Client: How does a small protein grip a site made mostly of loops, where acidic and basic side chains sit side by side and hydrophobic ones are scarce? That is the problem on this bacterial sulfurtransferase.

The target is: MAKTFMQMVQEAKAAVPGVRPVDAQRLFQENPDALLLEVRDAENIPADQKAPNMVNISLGSLPIRADLEVPEERRDIRLADRSRQVITTCGVGNLAAMGARLLKEMGFTNGSYMDGGMQGWKDAGLPTE

The starting minibinder, 64 residues long, is: QRLDPKEILEKLARLMTQFPATPEIRAEIEALIQQAKEQGDPDVKYYEQSYKQYLREAEERAKQ

This is the structural model for those sequences.
């Protein structure tokens, strides 16, 4: 009857593409304009899972921060262009998939999530702060 | 002067993703905001608020 968290995750992963951490790194090198967007609450991000140029906007704030119709002081300028390539991330990719789907519903045309999240990024030996 | 508000917005959004906030990045952001001011861009307050938030974010990262 009620939708579960994992059902929401499964639906999100079906609606938006996933990108493995090593492929995400290649995309960032090829498109320096691409945005790496971490959607966990800041206090839940381990220090060793912070990548260079990673932007953090919690999933709970994302609908407002990504909107173009709310007052300007509530928006995030980094999300003002809905054609910008955005790769969402989190610990393992579940919240990230939900964030990427949310952005797609809001009109973002080039979004994906990092499959494996920042744990996968770290395990692959990719750059951290 | 041929100001393109969309281009200014896009450049600011890209620059405010970059960390650390080097002197070169800050100078470029400030020049874009000044250009917007000189052309009467109605979004200057938005750019200035975004820049303050970016600098706070950059400062927080430098403490880690």
């Amino acid at each position: 009857m009620a939708k579960t968290f994992m059902q929401m995750v499964q639906e999100a992963k079906a609606a938006v593409p996933g990108v493995r951490p090593v492929d995400a790194q290649r995309l960032f090198q090829e498109n320096p304009d691409a945005l790496l967007l971490e959607v966990r609450d800041a206090e839940n991000i381990p220090a060793d899972q912070k990548a260079p140029n990673m932007v953090n906007i919690s999933l709970g704030s994302l609908p407002i921060r990504a909107d173009l119709e709310v007052p300007e002081e509530r928006r995030d300028i980094r999300l003002a262009d809905r054609s910008r390539q955005v790769i969402t991330t989190c610990g393992v990719g579940n919240l990230a998939a939900m964030g990427a789907r949310l952005l797609k519903e809001m009109g973002f045309t080039n979004g994906s999530y990092m499959d494996g999240g920042m744990q996968g990024w770290k395990d692959a030996g990719l750059p951290t702060e | 002067q041929r100001l393109d508000p969309k281009e200014i917005l896009e450049k600011l959004a890209r620059l405010m993703t970059q960390f650390p906030a080097t002197p070169e990045i800050r100078a470029e952001i400030e020049a874009l905001i000044q250009q917007a001011k000189e052309q009467g861009d109605p979004d200057v307050k938005y750019y200035e608020q975004s820049y303050k938030q970016y600098l706070r974010e950059a400062e927080e990262r430098a403490k880690q």

Consultant: It has to make up for the water it displaces, through close packing and well-placed polar partners. This binder faces the site mainly with helices 1 and 3. All structures and binding outcomes here are computed predictions, not measurements. Each variant is compared with the reference, meaning the best design so far.

Client: Binder Q18 sits in a loop and only grazes target N53. Is Q18V likely to hurt the interaction?

Consultant: Yes, it is predicted to hurt, so Q18 stays. Valine grazes N53 just as lightly, and the contacts don't explain the loss.

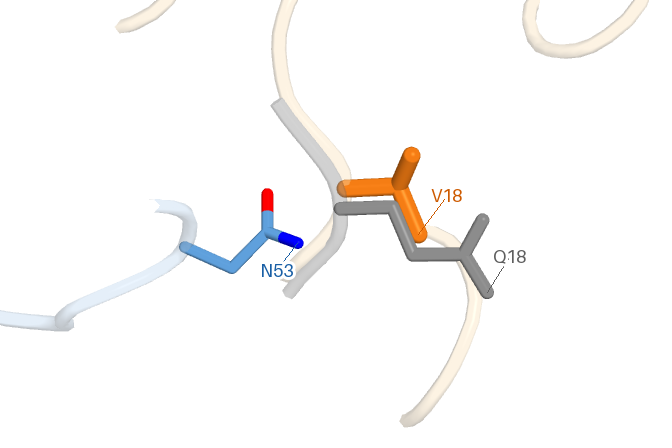
Q18V beside target N53, with the old side chain gray, the new one orange and target residues blue, as in every close-up. Dashes in these pictures mark polar contacts in a single prediction; the text follows the consensus of the predictions, so the two can differ.

Client: In binder helix 1, M16 lies against target R78 and makes a backbone hydrogen bond to it. How does M16D fare against the reference?

Consultant: Far worse, in the prediction. The variant has no reliable pose, so its contacts are unknown. A short, charged side chain is plausibly a poor substitute for methionine's long, nonpolar one.

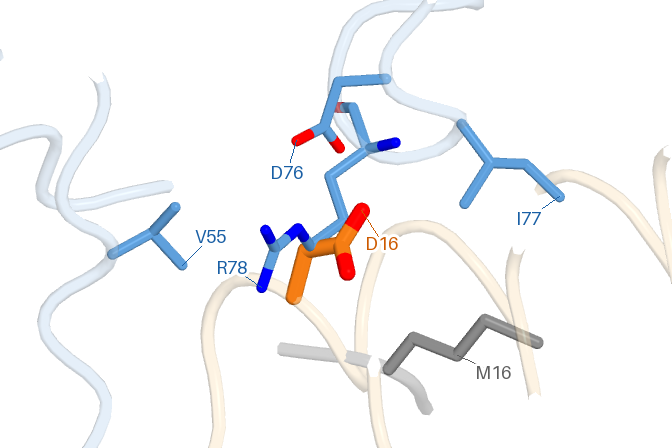
M16D overlaid on the reference pose, with target V55, D76, I77 and R78.

Client: S50, in binder helix 3, rests against target I77. Could S50Y boost binding?

Consultant: No, predicted binding falls sharply, and the binder's placement becomes uncertain. The likely difficulty is fitting an aromatic ring into space that suits a serine.

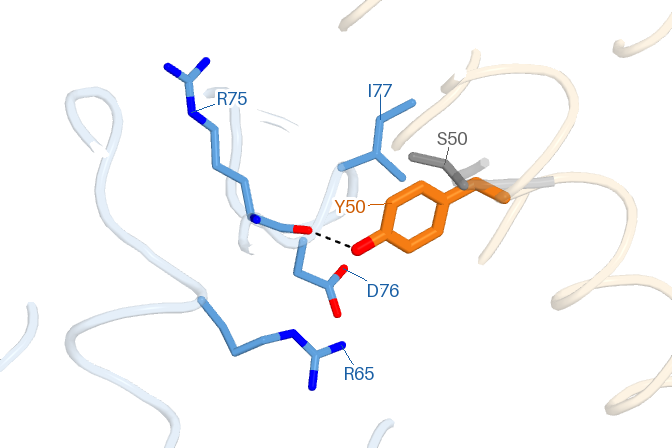
S50Y with target R65, R75, D76 and I77.

Client: Back to binder M16 and its contact with target R78. How is binding affected by M16I?

Consultant: Very negatively, as modelled, again without a trustworthy pose. Isoleucine is hydrophobic too, so shape probably matters: it branches next to the backbone and lacks methionine's flexible reach.

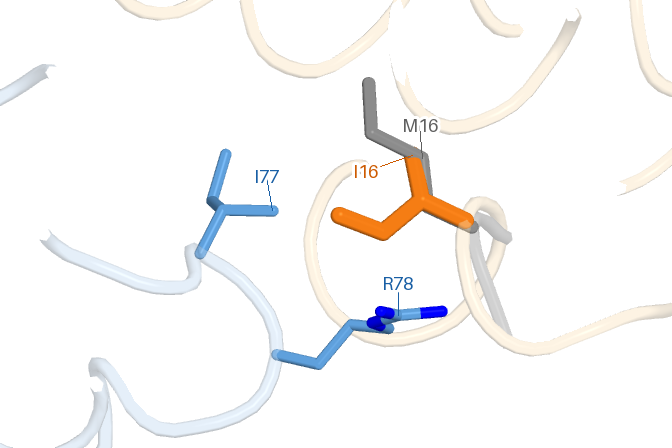
M16I overlaid on the reference pose, with target I77 and R78.

Client: Is M16R, replacing that same methionine beside target R78, predicted to strengthen or weaken binding?

Consultant: To weaken it, so M16 stays. No dependable pose emerges here either. Arginine has length and flexibility, which may soften the loss, but it would bring a positive charge close to R78.

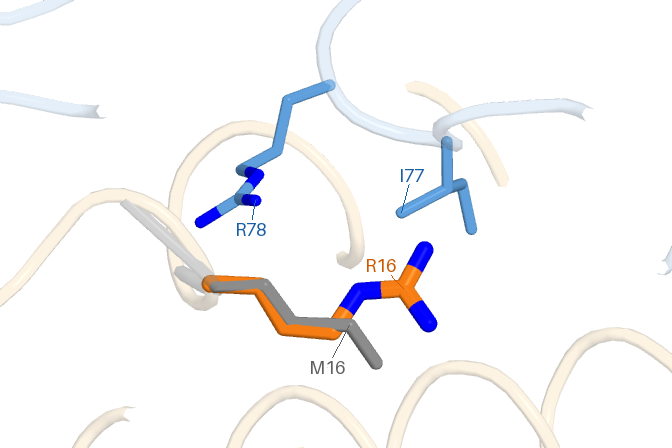
M16R overlaid on the reference pose, with target I77 and R78.

Client: Q18Y changes the binder loop residue that brushes target N53. Does this variant retain less affinity than the reference?

Consultant: No, its predicted affinity is about the same. Tyrosine hydrogen-bonds to the backbone of target P32, but at the interface's edge that may merely replace a bond to water. The starting design remains the reference.

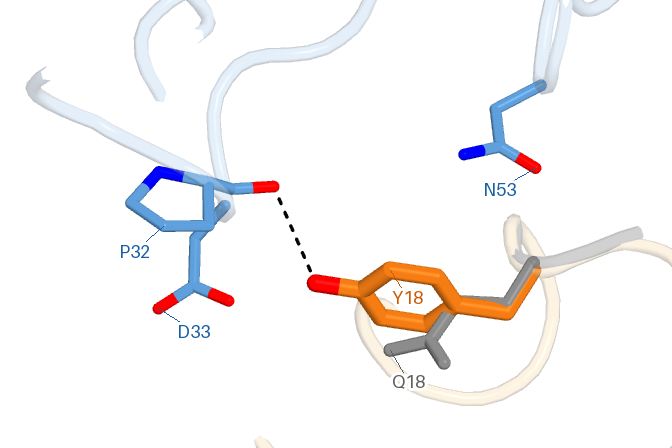
Q18Y with target P32, D33 and N53.

Client: Y46, in binder helix 3, lies against target E72, R75 and I77 and hydrogen-bonds to the I77 backbone. Is Y46F likely to hurt?

Consultant: No, it is predicted to help greatly, and this variant becomes the reference. Phenylalanine keeps the ring's packing and gives up the hydrogen bond, while binder M16 stops leaning on target R78. The ring appears to be the useful part, and burying the hydroxyl may cost more than its bond repays.

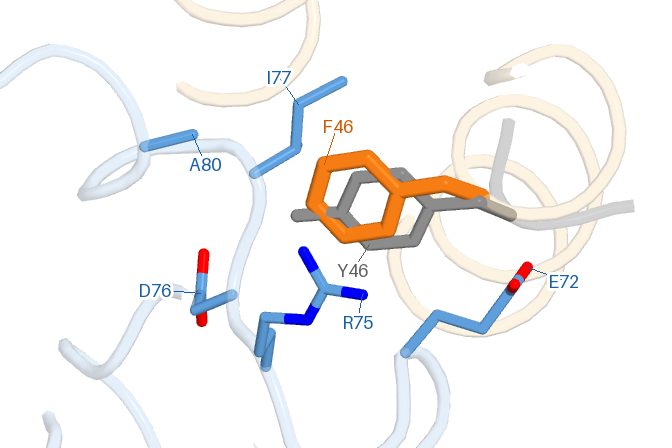
Y46F with target E72, R75, D76, I77 and A80.

Client: One helical turn along, binder Q49 makes only glancing contact with target E72 and E73. How does Q49I fare?

Consultant: It is predicted to fare better, and the change carries forward. Isoleucine settles against both glutamates, and binder Q53 gains a hydrogen bond to the E73 backbone. Even glutamate has a nonpolar stretch before its charged tip, which probably gives isoleucine something to cover.

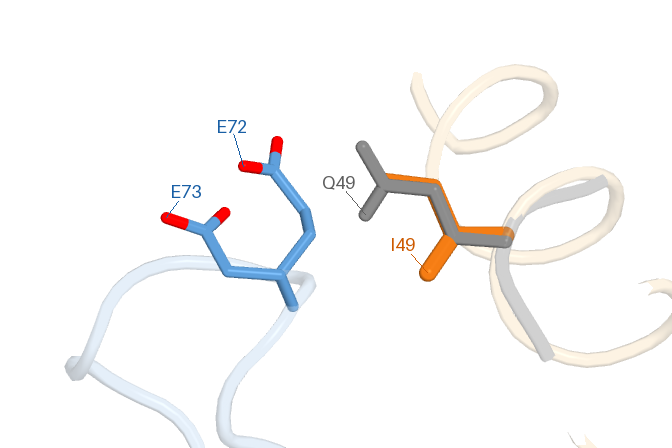
Q49I with target E72 and E73.

Client: E10, in binder helix 1, sits close to target D81, another acidic residue. Could E10R boost binding?

Consultant: Yes, modelled binding improves, and R10 joins F46 and I49 in the reference. Arginine forms a salt bridge with D81. Turning repulsion into attraction seems to outweigh the loss of a backbone hydrogen bond from binder A13 to target R84.

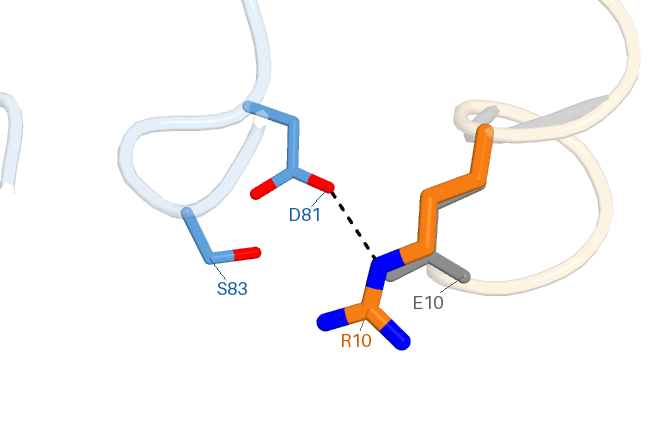
E10R with target D81 and S83.

Client: Binder S50 still rests on target I77. How is binding affected by S50W?

Consultant: Predicted binding drops steeply, so serine stays. Tryptophan touches target R75, D76, I77 and R78 and hydrogen-bonds to the R75 backbone. Elsewhere, though, the binder loses R10's salt bridge, L12's packing against I77 and Q53's hydrogen bond. The bulky ring probably levers the partners out of register, which would also fit the tyrosine result.

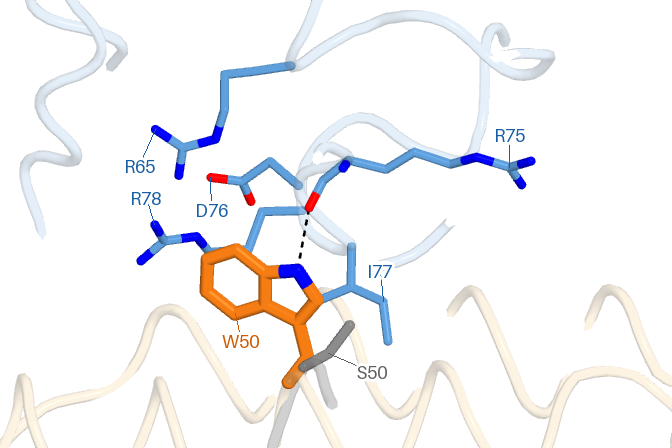
S50W with target R65, R75, D76, I77 and R78.

Client: Q53, in binder helix 3, bonds to the backbone of target E73. Is Q53N predicted to strengthen or weaken binding?

Consultant: Neither; predicted binding stays about level, and Q53 remains. The shorter asparagine makes no lasting contact with the target, which suggests that this hydrogen bond contributes little.

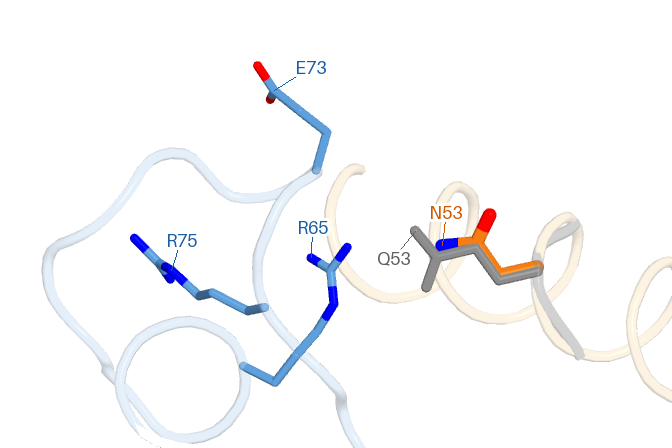
Q53N with target R65, E73 and R75.

Client: In the current reference, binder I49 leans on target E73. Does I49L retain less affinity?

Consultant: No, computed affinity is much the same, and the reference keeps I49. Leucine reaches both E72 and E73, so this spot seems to accept different nonpolar shapes.

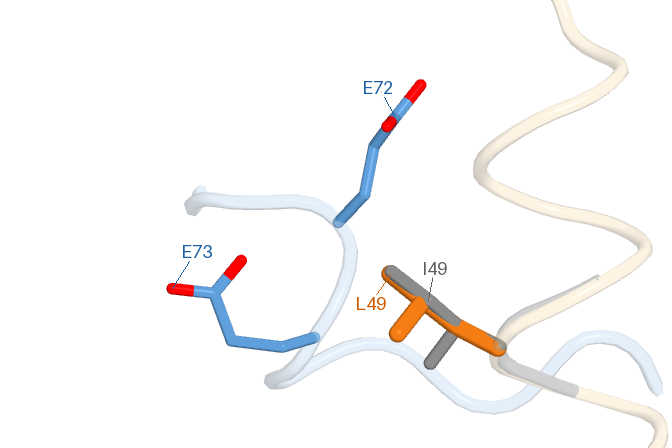
I49L with target E72 and E73.

Client: T17, in binder helix 1, hydrogen-bonds to target R84. Is T17N likely to hurt the interaction?

Consultant: Yes, weaker binding is expected. Asparagine bonds instead to target R78 and the N53 backbone, and also lies against R78. Those contacts apparently fail to replace threonine's fit beside R84, so T17 stays.

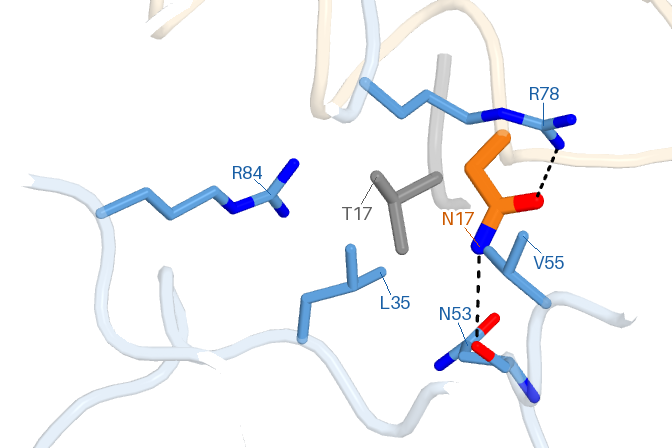
T17N with target L35, N53, V55, R78 and R84.

Client: Binder M16 now lies against target I77. How does M16D fare against this reference?

Consultant: Far worse, by prediction. Aspartate touches target R78 and forms a salt bridge with R84, and binder A13 regains its backbone bond to R84. However, methionine's contact with I77 disappears, along with binder Q53's hydrogen bond. A salt bridge probably cannot pay for both lost nonpolar packing and stripping water from a carboxylate.

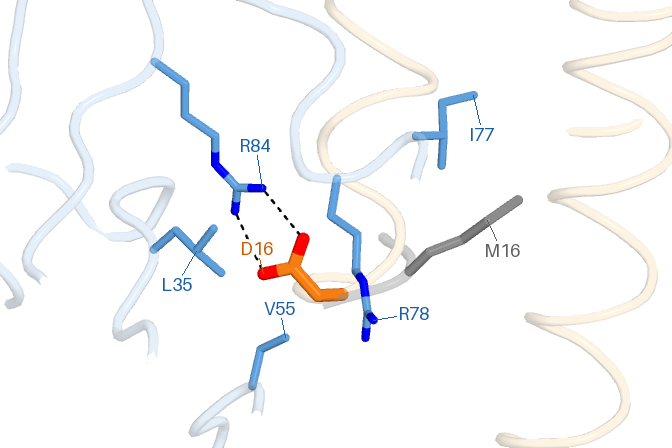
M16D with target L35, V55, I77, R78 and R84.

Client: Binder F46 nestles among target E72, R75, I77 and A80. Could F46Q boost binding?

Consultant: No, it is predicted to reduce it. Glutamine keeps only the E72 contact. Binder M16 shifts from target I77 to R78, and binder R61 gains a salt bridge with target E129, but neither seems to replace the ring's broad surface.

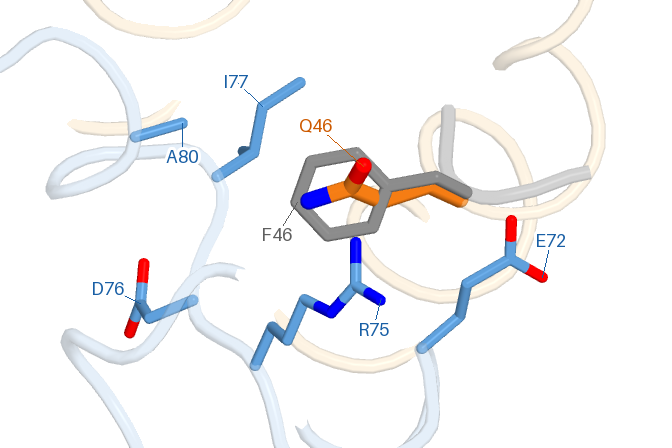
F46Q with target E72, R75, D76, I77 and A80.

Client: And how is binding affected by F46E, replacing the ring among those same neighbours?

Consultant: Negatively, in the prediction, so F46 stays. Glutamate touches target E72 and I77 and forms a salt bridge with R75. Binder A13, M16 and T17 gain contacts with target R84, R78 and L35 respectively, while binder L12 leaves I77. Even with a charge partner available, this spot appears to prefer a nonpolar ring.

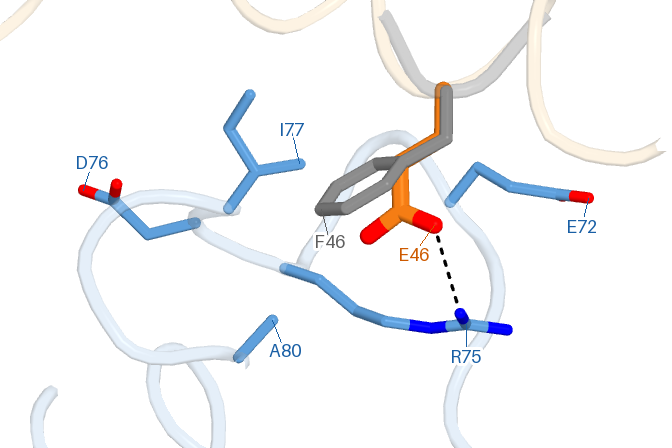
F46E with target E72, R75, D76, I77 and A80.

Client: L9, in binder helix 1, sits against target A80. Is L9Y predicted to strengthen or weaken binding?

Consultant: To weaken it, so leucine is kept. Tyrosine contacts target A80 and D81 and hydrogen-bonds to the A80 backbone, but binder M16 loses touch with target I77. Accommodating the larger ring may disturb packing farther along the helix.

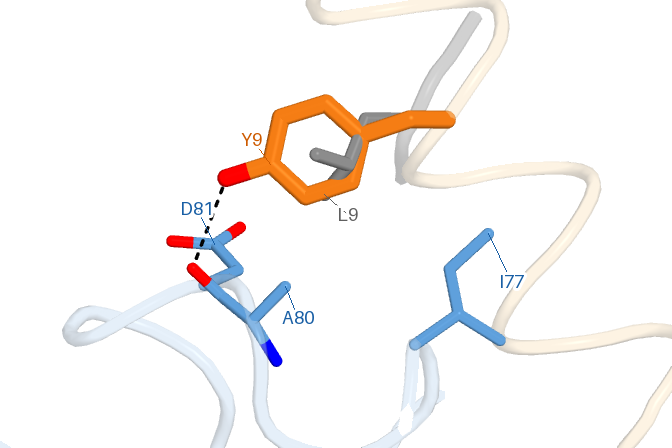
L9Y with target I77, A80 and D81.

Client: Binder Q18 still just skims target N53. Does Q18N retain less affinity than the reference?

Consultant: No, expected affinity is about equal, and Q18 remains. Asparagine hydrogen-bonds to N53, but as with tyrosine, an extra bond from this loop position seems to be worth little.

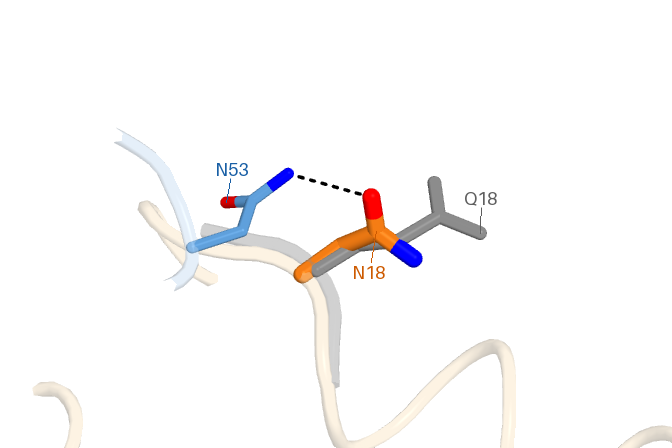
Q18N with target N53.

Client: Is I49V, at the binder position resting on target E73, likely to hurt?

Consultant: No, the predicted interaction stays about the same, leaving the reference unchanged. Valine still meets E73, so a smaller branched side chain apparently suffices.

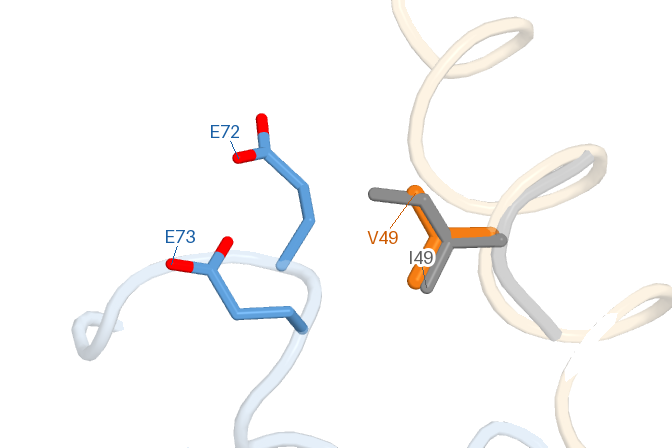
I49V with target E72 and E73.

Client: Which design ranks best overall?

Consultant: The one carrying Y46F, Q49I and E10R. Its predicted binding is far better than the starting design's, and its interface is modelled with confidence.

Its sequence is: QRLDPKEILRKLARLMTQFPATPEIRAEIEALIQQAKEQGDPDVKFYEISYKQYLREAEERAKQ

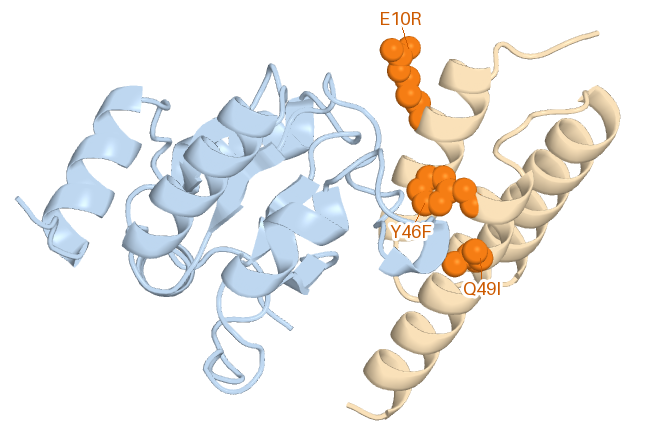
The whole final complex, with the target pale blue, the binder pale orange and the side chains that differ from the start as orange spheres.

Client: So what does this target want from a binder?

Consultant: The predictions favor nonpolar packing around target I77, supplied by binder L12, M16, F46 and Y47, with a small S50 alongside. Position 46 does best with phenylalanine, ahead of tyrosine, glutamine or glutamate. Position 16 favors flexible, uncharged methionine over aspartate, isoleucine or arginine. At 49, beside target E73, isoleucine, leucine and valine serve about equally.

Around that core, the predictions favor arginine at binder position 10, opposite target D81, and threonine at 17, bonding to target R84. Binder E57 also pairs with target R78, and binder F19 and R61 make hydrogen bonds, though no variant tests their worth. Hydrogen bonds from binder positions 18 and 53 appear to add little.

The changes to avoid are large rings at binder position 50, tyrosine at 9, valine at 18, an acid facing target D81, and charges in place of the nonpolar side chains at 16 and 46. On this charged surface, the predictions favor preserving the fit around I77 over adding polar contacts at its expense.